Designing a minibinder for a type III secretion system chaperone

The target is a type III secretion system chaperone from Desulfovibrionaceae.

Target sequence: MQKHFQELVRALAEKADTTIKVGDDGKIFCDCGEFPLLVEYLEGPEQVFMTASVGTVPTQGRELFYQKLLQGQYLFHQTCGATLALDVELTFVTLQIVKDMQTLTVQNFPILVANFLRTAEYWHARCEEASDLPGTEKQGGTAENENCAYLFSANAIRA

Starting binder sequence: TLEKILRYLLKEFRRVKRRLEQYEHFGRRFGGDQFGDEIERLKRRARRLYKIVIAVIIVYFRRRR

In silico complex, binder last:
Amino acid sequence: MQKHFQELVRALAEKADTTIKVGDDGKIFCDCGEFPLLVEYLEGPEQVFMTASVGTVPTQGRELFYQKLLQGQYLFHQTCGATLALDVELTFVTLQIVKDMQTLTVQNFPILVANFLRTAEYWHARCEEASDLPGTEKQGGTAENENCAYLFSANAIRA
Amino acid sequence: TLEKILRYLLKEFRRVKRRLEQYEHFGRRFGGDQFGDEIERLKRRARRLYKIVIAVIIVYFRRRR
Repeated sequence: MQKHFQELVRALAEKADTTIKVGDDGKIFCDCGEFPLLVEYLEGPEQVFMTASVGTVPTQGRELFYQKLLQGQYLFHQTCGATLALDVELTFVTLQIVKDMQTLTVQNFPILVANFLRTAEYWHARCEEASDLPGTEKQGGTAENENCAYLFSANAIRA
Repeated sequence: TLEKILRYLLKEFRRVKRRLEQYEHFGRRFGGDQFGDEIERLKRRARRLYKIVIAVIIVYFRRRR
């Protein structure tokens, strides 16, 4: 494992006031509260790779959801230098970034990780919003729905 | 009301299922059993929520007007 990567990880661990375990394969796995994250040293190209599975693709409203992802990625406006992508089965949303080791310092690496995490949290929230959107508008007039059976229908949209 | 409670529980159940799928997929894609404890915790939470949902449904139908 490259000495410089070990220095970057130590700086990150001190800033986060925690212990970080680096695997023999150069991988660091993290449960970031609501989503899993990987930081990996790629020895061949001498790069640091970070990726997070920030959410799932909603079962409805996919076209608008894809548009939001593409608009957020446009010129990195809402990705802070990272890239949004979908897996090949169009089920999971990932945020990913790769950086050359030569550009990373003990000062800027914790900042890069913090910015990546903040961006991942933002997109996680957007994925959860997309999956929580009601399929129909709210029922008006009456304060509550009169029939609970509607909540168990195939539409499962009733509020 | 029971309807509001049920709606909340179903929403939480779906959220737990999504999170479970994310962690399982991530582990399969990148290797290792790094999240085994979290996955088991999420499975237990999903089972508990399912049981509570069923209980609320039973109470609702007994009180139906």

All structures and outcomes described here are computed predictions, and none has been measured in an experiment.

What happens when the starting binder, which serves as the first parent sequence, receives the replacements F30L and R64H?

Prediction: The predicted affinity is much lower. Binder F30 rests against target F29, L38 and T51, while the smaller leucine reaches only L38, and binder F26 also loses touch with F29. Position 64 has no lasting contact with either side chain, so poorer filling of this largely hydrophobic patch is the likelier cause. The parent sequence is kept.

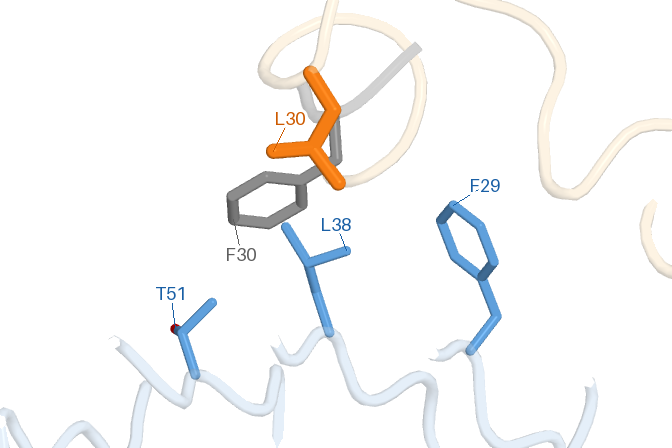
F30L beside target F29, L38 and T51, with the old side chain gray, the new one orange and target residues blue. Only one of the repeated predictions is pictured each time, with dashes for its possible hydrogen bonds; the description keeps to bonds found in a majority of the models.

How does a candidate with E3T and Q22Y fare?

Prediction: There is a large predicted loss, and the candidate is dropped. In the parent sequence, binder E3 only grazes the target, whereas Q22 hydrogen-bonds to the backbone of target S53 and lies against G55, T56 and F92. The candidate cannot be placed with confidence, so its contacts are unknown. A rigid tyrosine ring may fit poorly where the slender glutamine sits.

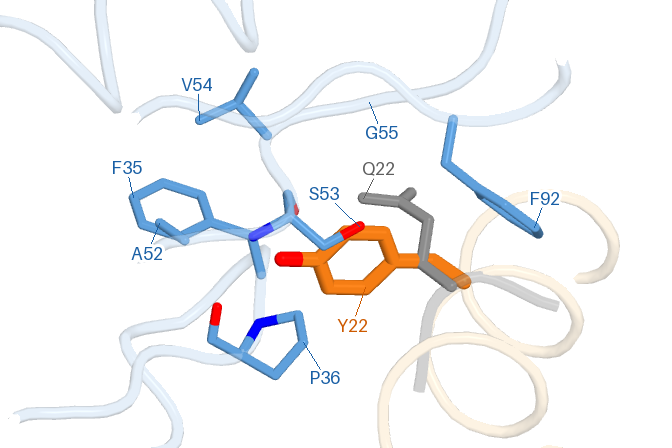
Q22Y, laid onto the earlier design's pose, with target F35, S53, G55 and F92.

What do R7Q and K11R do in the binder's first helix?

Prediction: The pair is predicted to be harmless but brings no gain, so the parent sequence stays. Binder R7 only brushes target L151, and glutamine finds no steady partner. At position 11, arginine keeps the positive charge and leans on target D132 as lysine does.

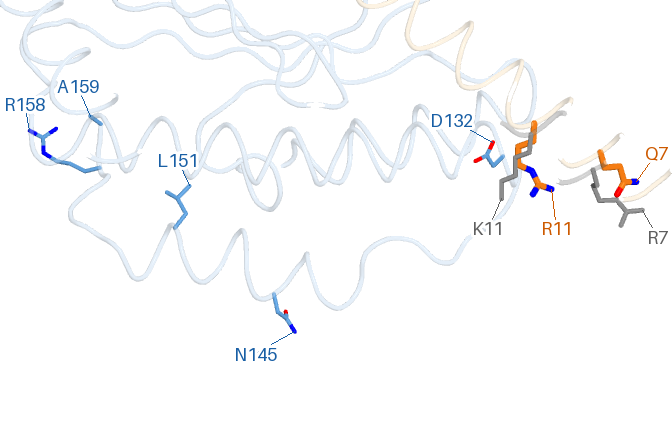
R7Q and K11R near target D132 and L151.

What is the effect of combining R18W with Q34I?

Prediction: The combination is predicted to destabilize the complex severely and is not kept. Binder R18 touches target T56 and S131 and forms salt bridges with E128 and D132. Tryptophan contacts target G55, H124, C127 and E128 and hydrogen-bonds to T56, but cannot pair with the acids. In the binder's loop, I34 retains the contact with target F29 and adds a backbone hydrogen bond to target K21. The new contacts apparently fail to make up for the lost charge pairs.

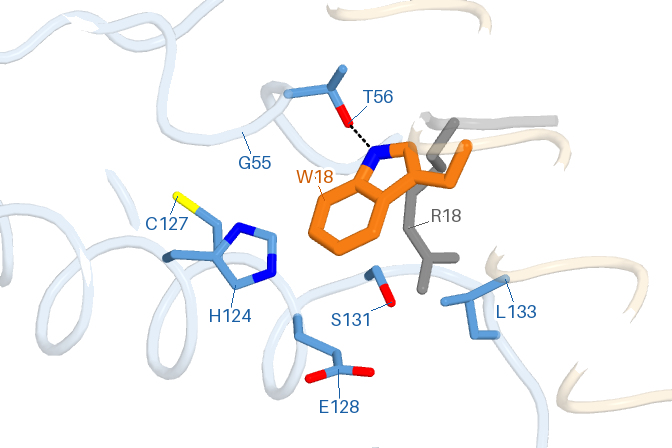
R18W among target G55, T56, H124, C127 and E128.

How does the binder respond to R15K together with F30L?

Prediction: Its predicted affinity is far lower, and the parent sequence remains. Binder R15 forms salt bridges with target E128 and D132, which the shorter lysine might not span, but no reliable pose emerges to show this. Both candidates carrying F30L do badly, casting suspicion on that replacement without isolating it.

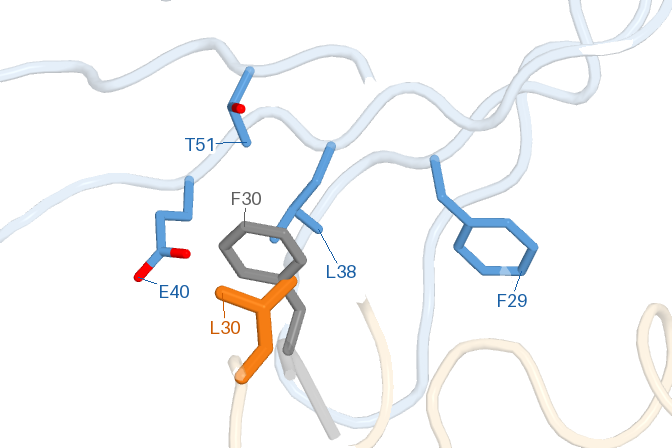
F30L with target F29, L38, E40 and T51.

What follows from L10M and R18H?

Prediction: The predicted effect is negative, so neither is adopted. Binder position 10 makes no steady contact as leucine or methionine. H18 hydrogen-bonds to target T56, but the salt bridges to E128 and D132 disappear and the binder shifts. Histidine, shorter and usually uncharged, seems a poor substitute for arginine beside these acids.

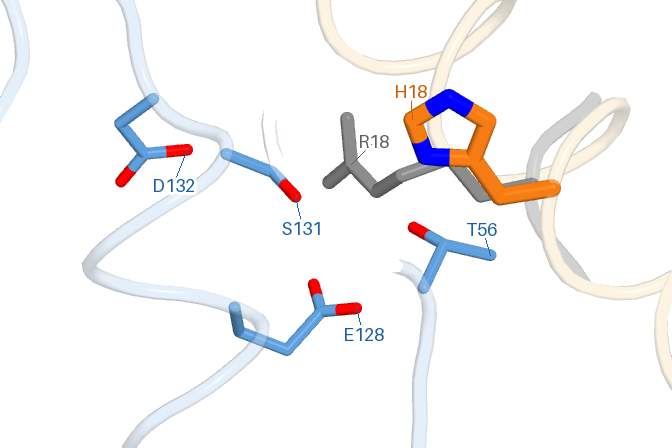
R18H near target T56, E128, S131 and D132.

What if R18E is paired with I57F?

Prediction: This pair is predicted to be harmful and is set aside. Binder E18 hydrogen-bonds to target T56 but gives up both salt bridges. In the second helix, position 57 moves from target F152 to C148. The pose shifts, and binder R14 picks up a salt bridge with target D132. All three substitutes for R18 surrender its positive charge and appear in weaker-predicted candidates, suggesting that the charge matters.

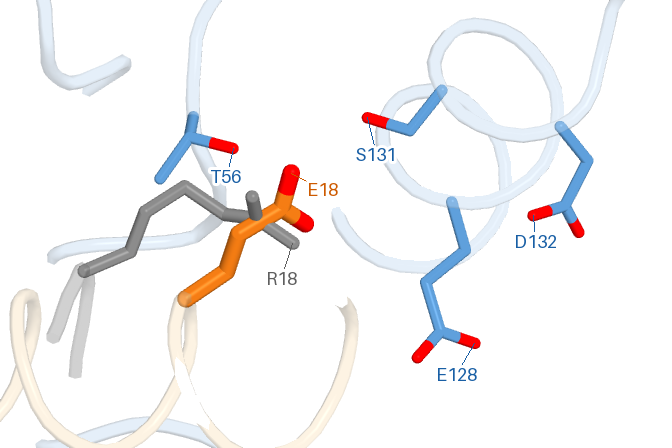
R18E facing target T56, E128, S131 and D132.

How do Q22M and G32S affect the complex?

Prediction: They are predicted to stabilize it, and this candidate becomes the parent sequence. Binder M22 gives up glutamine's hydrogen bond to the target S53 backbone, keeps the contacts with G55, T56 and F92, and adds target F35 and V54. A flexible, nonpolar chain plausibly settles into this site more easily than the tyrosine tried earlier. In the binder's loop, S32 touches target F29, where glycine makes no steady contact, so either replacement could contribute.

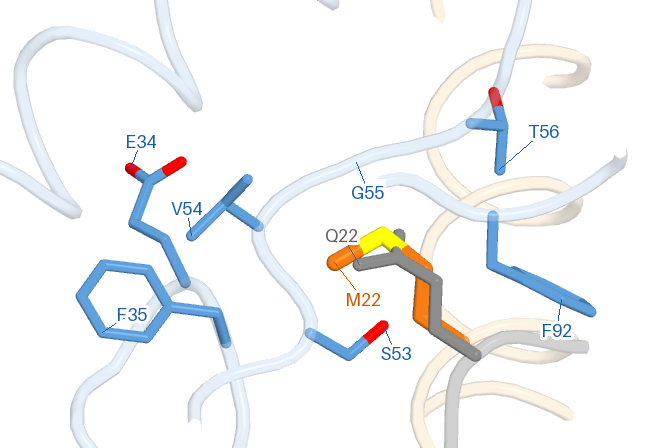
Q22M among target F35, S53, V54, G55, T56 and F92.

With M22 and S32 in place, what do R14I and R64T do?

Prediction: The predicted affinity is lower, and both are discarded. In this parent sequence, binder R14 hydrogen-bonds to target Y150 and R64 forms a salt bridge with target E144. Neither new residue finds a steady partner. The binder also shifts, and its K11 and R15 lose their contacts with target D132, so the cost may extend beyond the replaced positions.

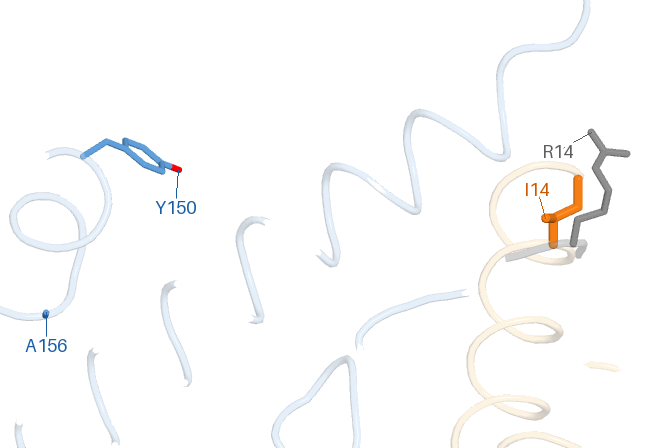
R14I near target Y150 and A156.

What comes of E38K and F61E in the binder's second helix?

Prediction: The result is a predicted gain, and both replacements enter the parent sequence. Binder E38 places a negative charge close to target D31. Lysine turns that likely repulsion into a salt bridge and also hydrogen-bonds to the backbone of target G33. E61 loses the contact that phenylalanine makes with target F152. The charge reversal at 38 is the more obvious explanation, although it is not tested alone.

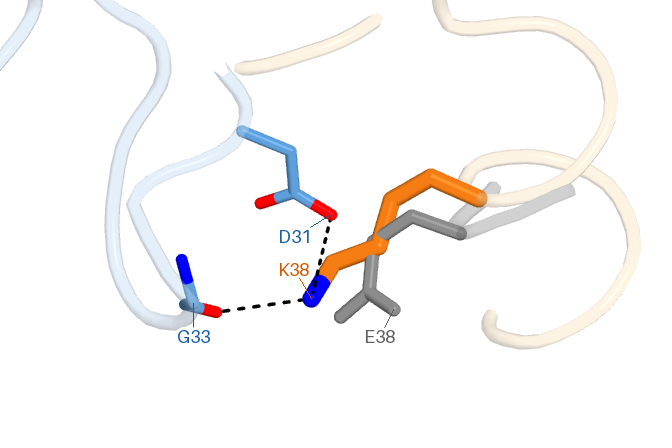
E38K beside target D31 and G33.

How does the updated parent sequence take L10I and Y50F?

Prediction: The predicted affinity is about the same, so they are not carried forward. Binder I10 touches target L151 and F50 touches target I157, where the old residues have no steady contacts. These hydrophobic additions near the end of the target chain seem to offer little.

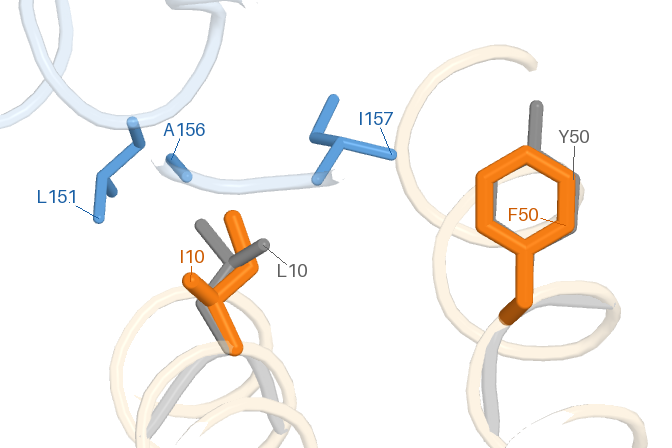
L10I and Y50F near target L151, A156 and I157, with the old binder laid onto the new pose.

What happens when L10I comes with Y23F?

Prediction: The predicted effect is neutral, leaving the parent sequence in place. Binder Y23 hydrogen-bonds to target D31 and the backbone of target F35. Phenylalanine loses both bonds but still lies against target D31, E34, F35 and P36, suggesting that the ring matters more than its hydroxyl. Binder I10 again meets target L151, and binder R41 gains a salt bridge with D31, which may compensate.

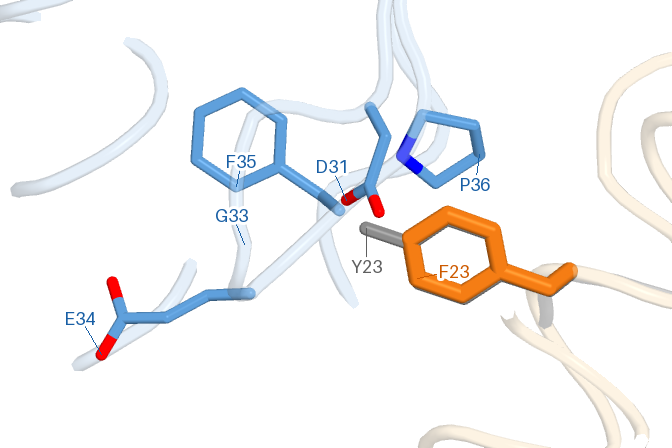
Y23F with target D31, E34, F35 and P36, the old binder laid onto the new pose.

And what about Y23F alongside F26M?

Prediction: These replacements are predicted to be harmless, though without a gain they are not retained. Binder F23 stays against target D31, F35 and P36. Binder F26 covers target F29, P36, L37, L38, T51, A52 and S53, and methionine reaches all of them except S53, which binder M22 now touches. A sizeable nonpolar side chain appears sufficient at 26, even without a ring.

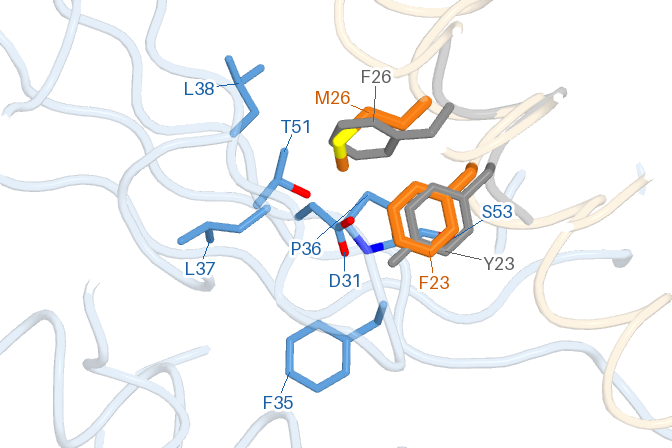
F26M and Y23F against target D31, P36, L37, L38, T51 and S53.

What is the outcome of Y23D with K38A?

Prediction: The predicted loss is large, and the candidate is rejected. Binder D23 lacks the ring, retains only the packing against target P36, and sets a negative charge near target D31. A38 still touches D31 but has neither the salt bridge nor the hydrogen bond to target G33. The binder shifts, probably because both changes make it a poorer match for this acidic spot.

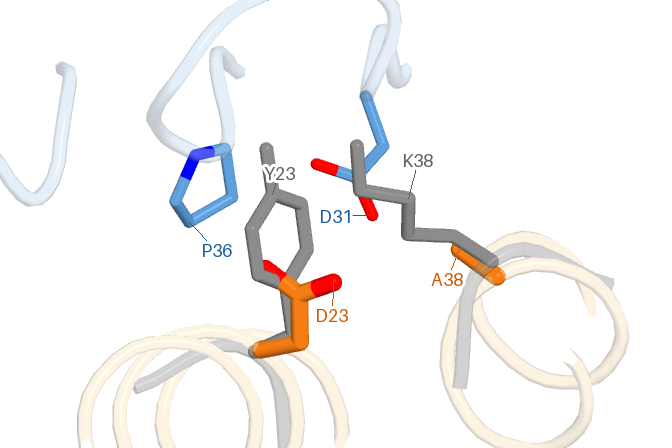
Y23D and K38A near target D31 and P36, with the old binder laid onto the new pose.

How do the binder replacements F35L and K38H compare with the parent sequence?

Prediction: They are predicted to be very harmful, and the parent sequence stands. The binder's loop residue F35 spreads over target F29, C30, D31 and P36, while leucine touches only F29. H38 hydrogen-bonds to target D31 but loses the salt bridge and the bond to G33, and the pose moves. Reduced packing and lost charge could both be responsible.

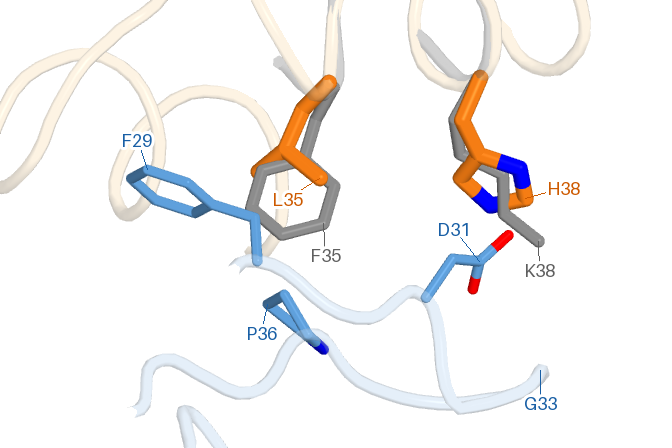
F35L and K38H with target F29, D31, G33 and P36, the old binder laid onto the new pose.

What do R19D and F26Y bring?

Prediction: The predicted effect is strongly negative, so neither is kept. Binder R19 lies against target E34, which the like-charged aspartate hardly reaches. Y26 hydrogen-bonds to target T51 and the backbone of T51, A52 and S53, but loses F29 and L38. The binder shifts, and its M22 loses target F35, V54 and T56. Accommodating the hydroxyl may disrupt the hydrophobic packing, though R19D could share the blame.

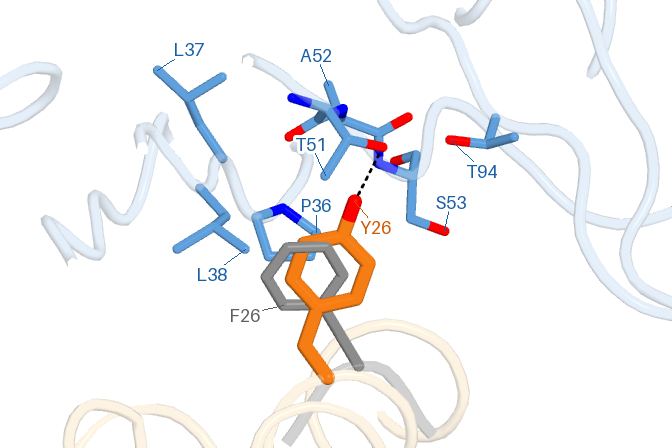
F26Y among target P36, L37, L38, T51, A52 and S53.

How does a candidate carrying L10I and H25Q perform?

Prediction: Its predicted affinity is essentially unchanged, and the parent sequence is retained. Binder Q25 rests on target F92 as histidine does, so this contact seems not to need a ring. Binder I10 touches target L151 and binder R41 pairs with target D31, with no evident net benefit.

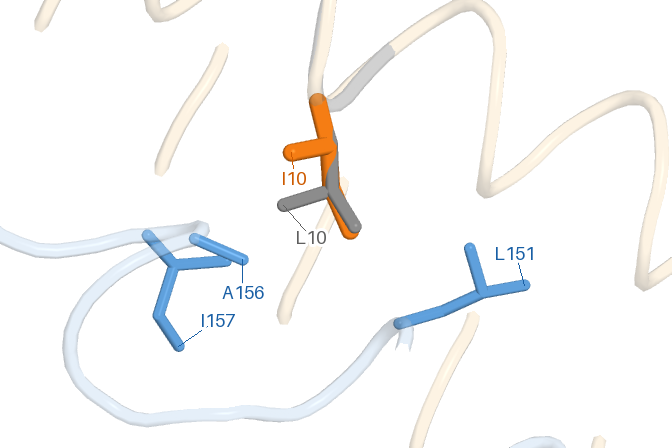
L10I near target L151, A156 and I157, with the old binder laid onto the new pose.

What changes when L10I is joined by F13H?

Prediction: There is no clear predicted gain or loss, and the pair is left out. In a shifted pose, binder I10 meets target Y150, while H13 hydrogen-bonds to Y150 and touches target A156. Neither old residue has a steady contact, so once again extra contacts with the end of the target chain appear to count for little.

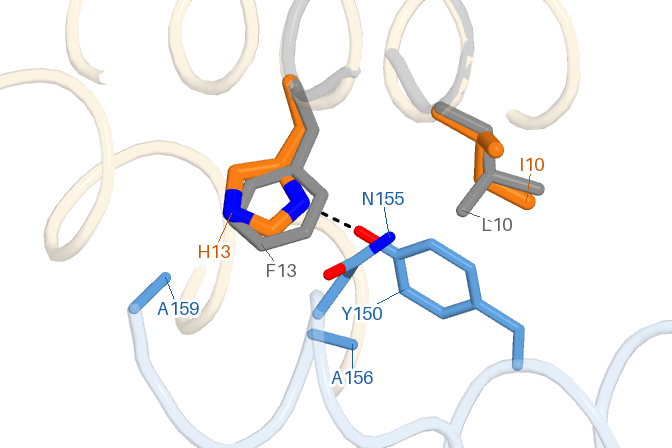
L10I and F13H near target Y150 and A156, with the old binder laid onto the new pose.

What is the effect of E3K and E21A?

Prediction: The pair is predicted to be harmless, with no advantage over the parent sequence, which stays. Binder position 3 has no steady contact with either charge. A21 still touches target F92 despite a shift in pose, suggesting that glutamate's length and charge are dispensable there.

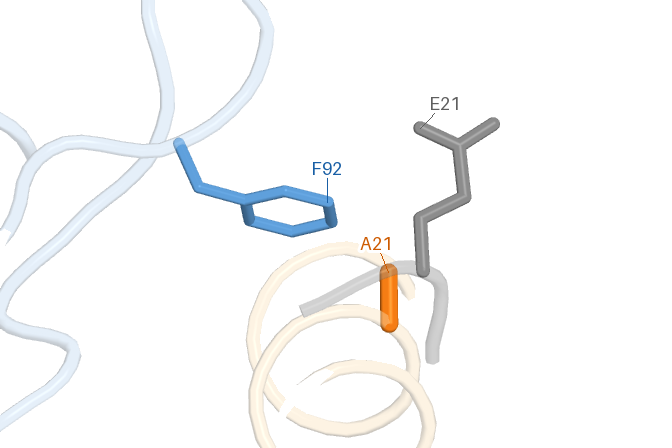
E21A next to target F92.

The best design overall carries Q22M, G32S, E38K and F61E. Its predicted affinity is much higher than that of the starting binder, and its interface is modelled with confidence.

Final binder sequence: TLEKILRYLLKEFRRVKRRLEMYEHFGRRFGSDQFGDKIERLKRRARRLYKIVIAVIIVYERRRR

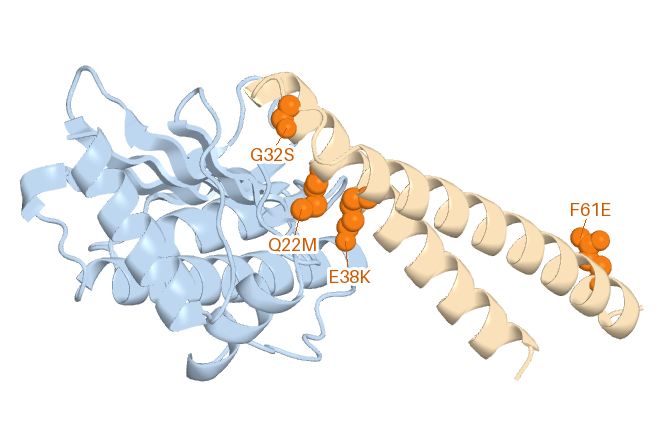
The whole final complex, with the target pale blue, the binder pale orange and the side chains that differ from the start as orange spheres.

The predictions favor a binder that covers the target's strands around F29, P36, L38 and T51 with large nonpolar side chains: phenylalanine at binder positions 30 and 35, phenylalanine or methionine at 26, and an aromatic ring at 23. Flexible methionine suits position 22, between target F35, V54 and F92. Around this core they favor positive charge, with binder R18 facing target E128 and D132, supported by K11 and R15, and binder K38 facing target D31. Binder positions 3, 7, 10, 21 and 25 tolerate the replacements seen in neutral candidates.

On the evidence of these paired replacements, the predictions argue against leucine at binder positions 30 or 35, tyrosine at 22 or 26, acids near target D31 or E34, and removing the positive charge at 18 or 38. Giving up R14 and R64 together is also disfavored, while adding contacts near the end of the target chain brings no predicted gain.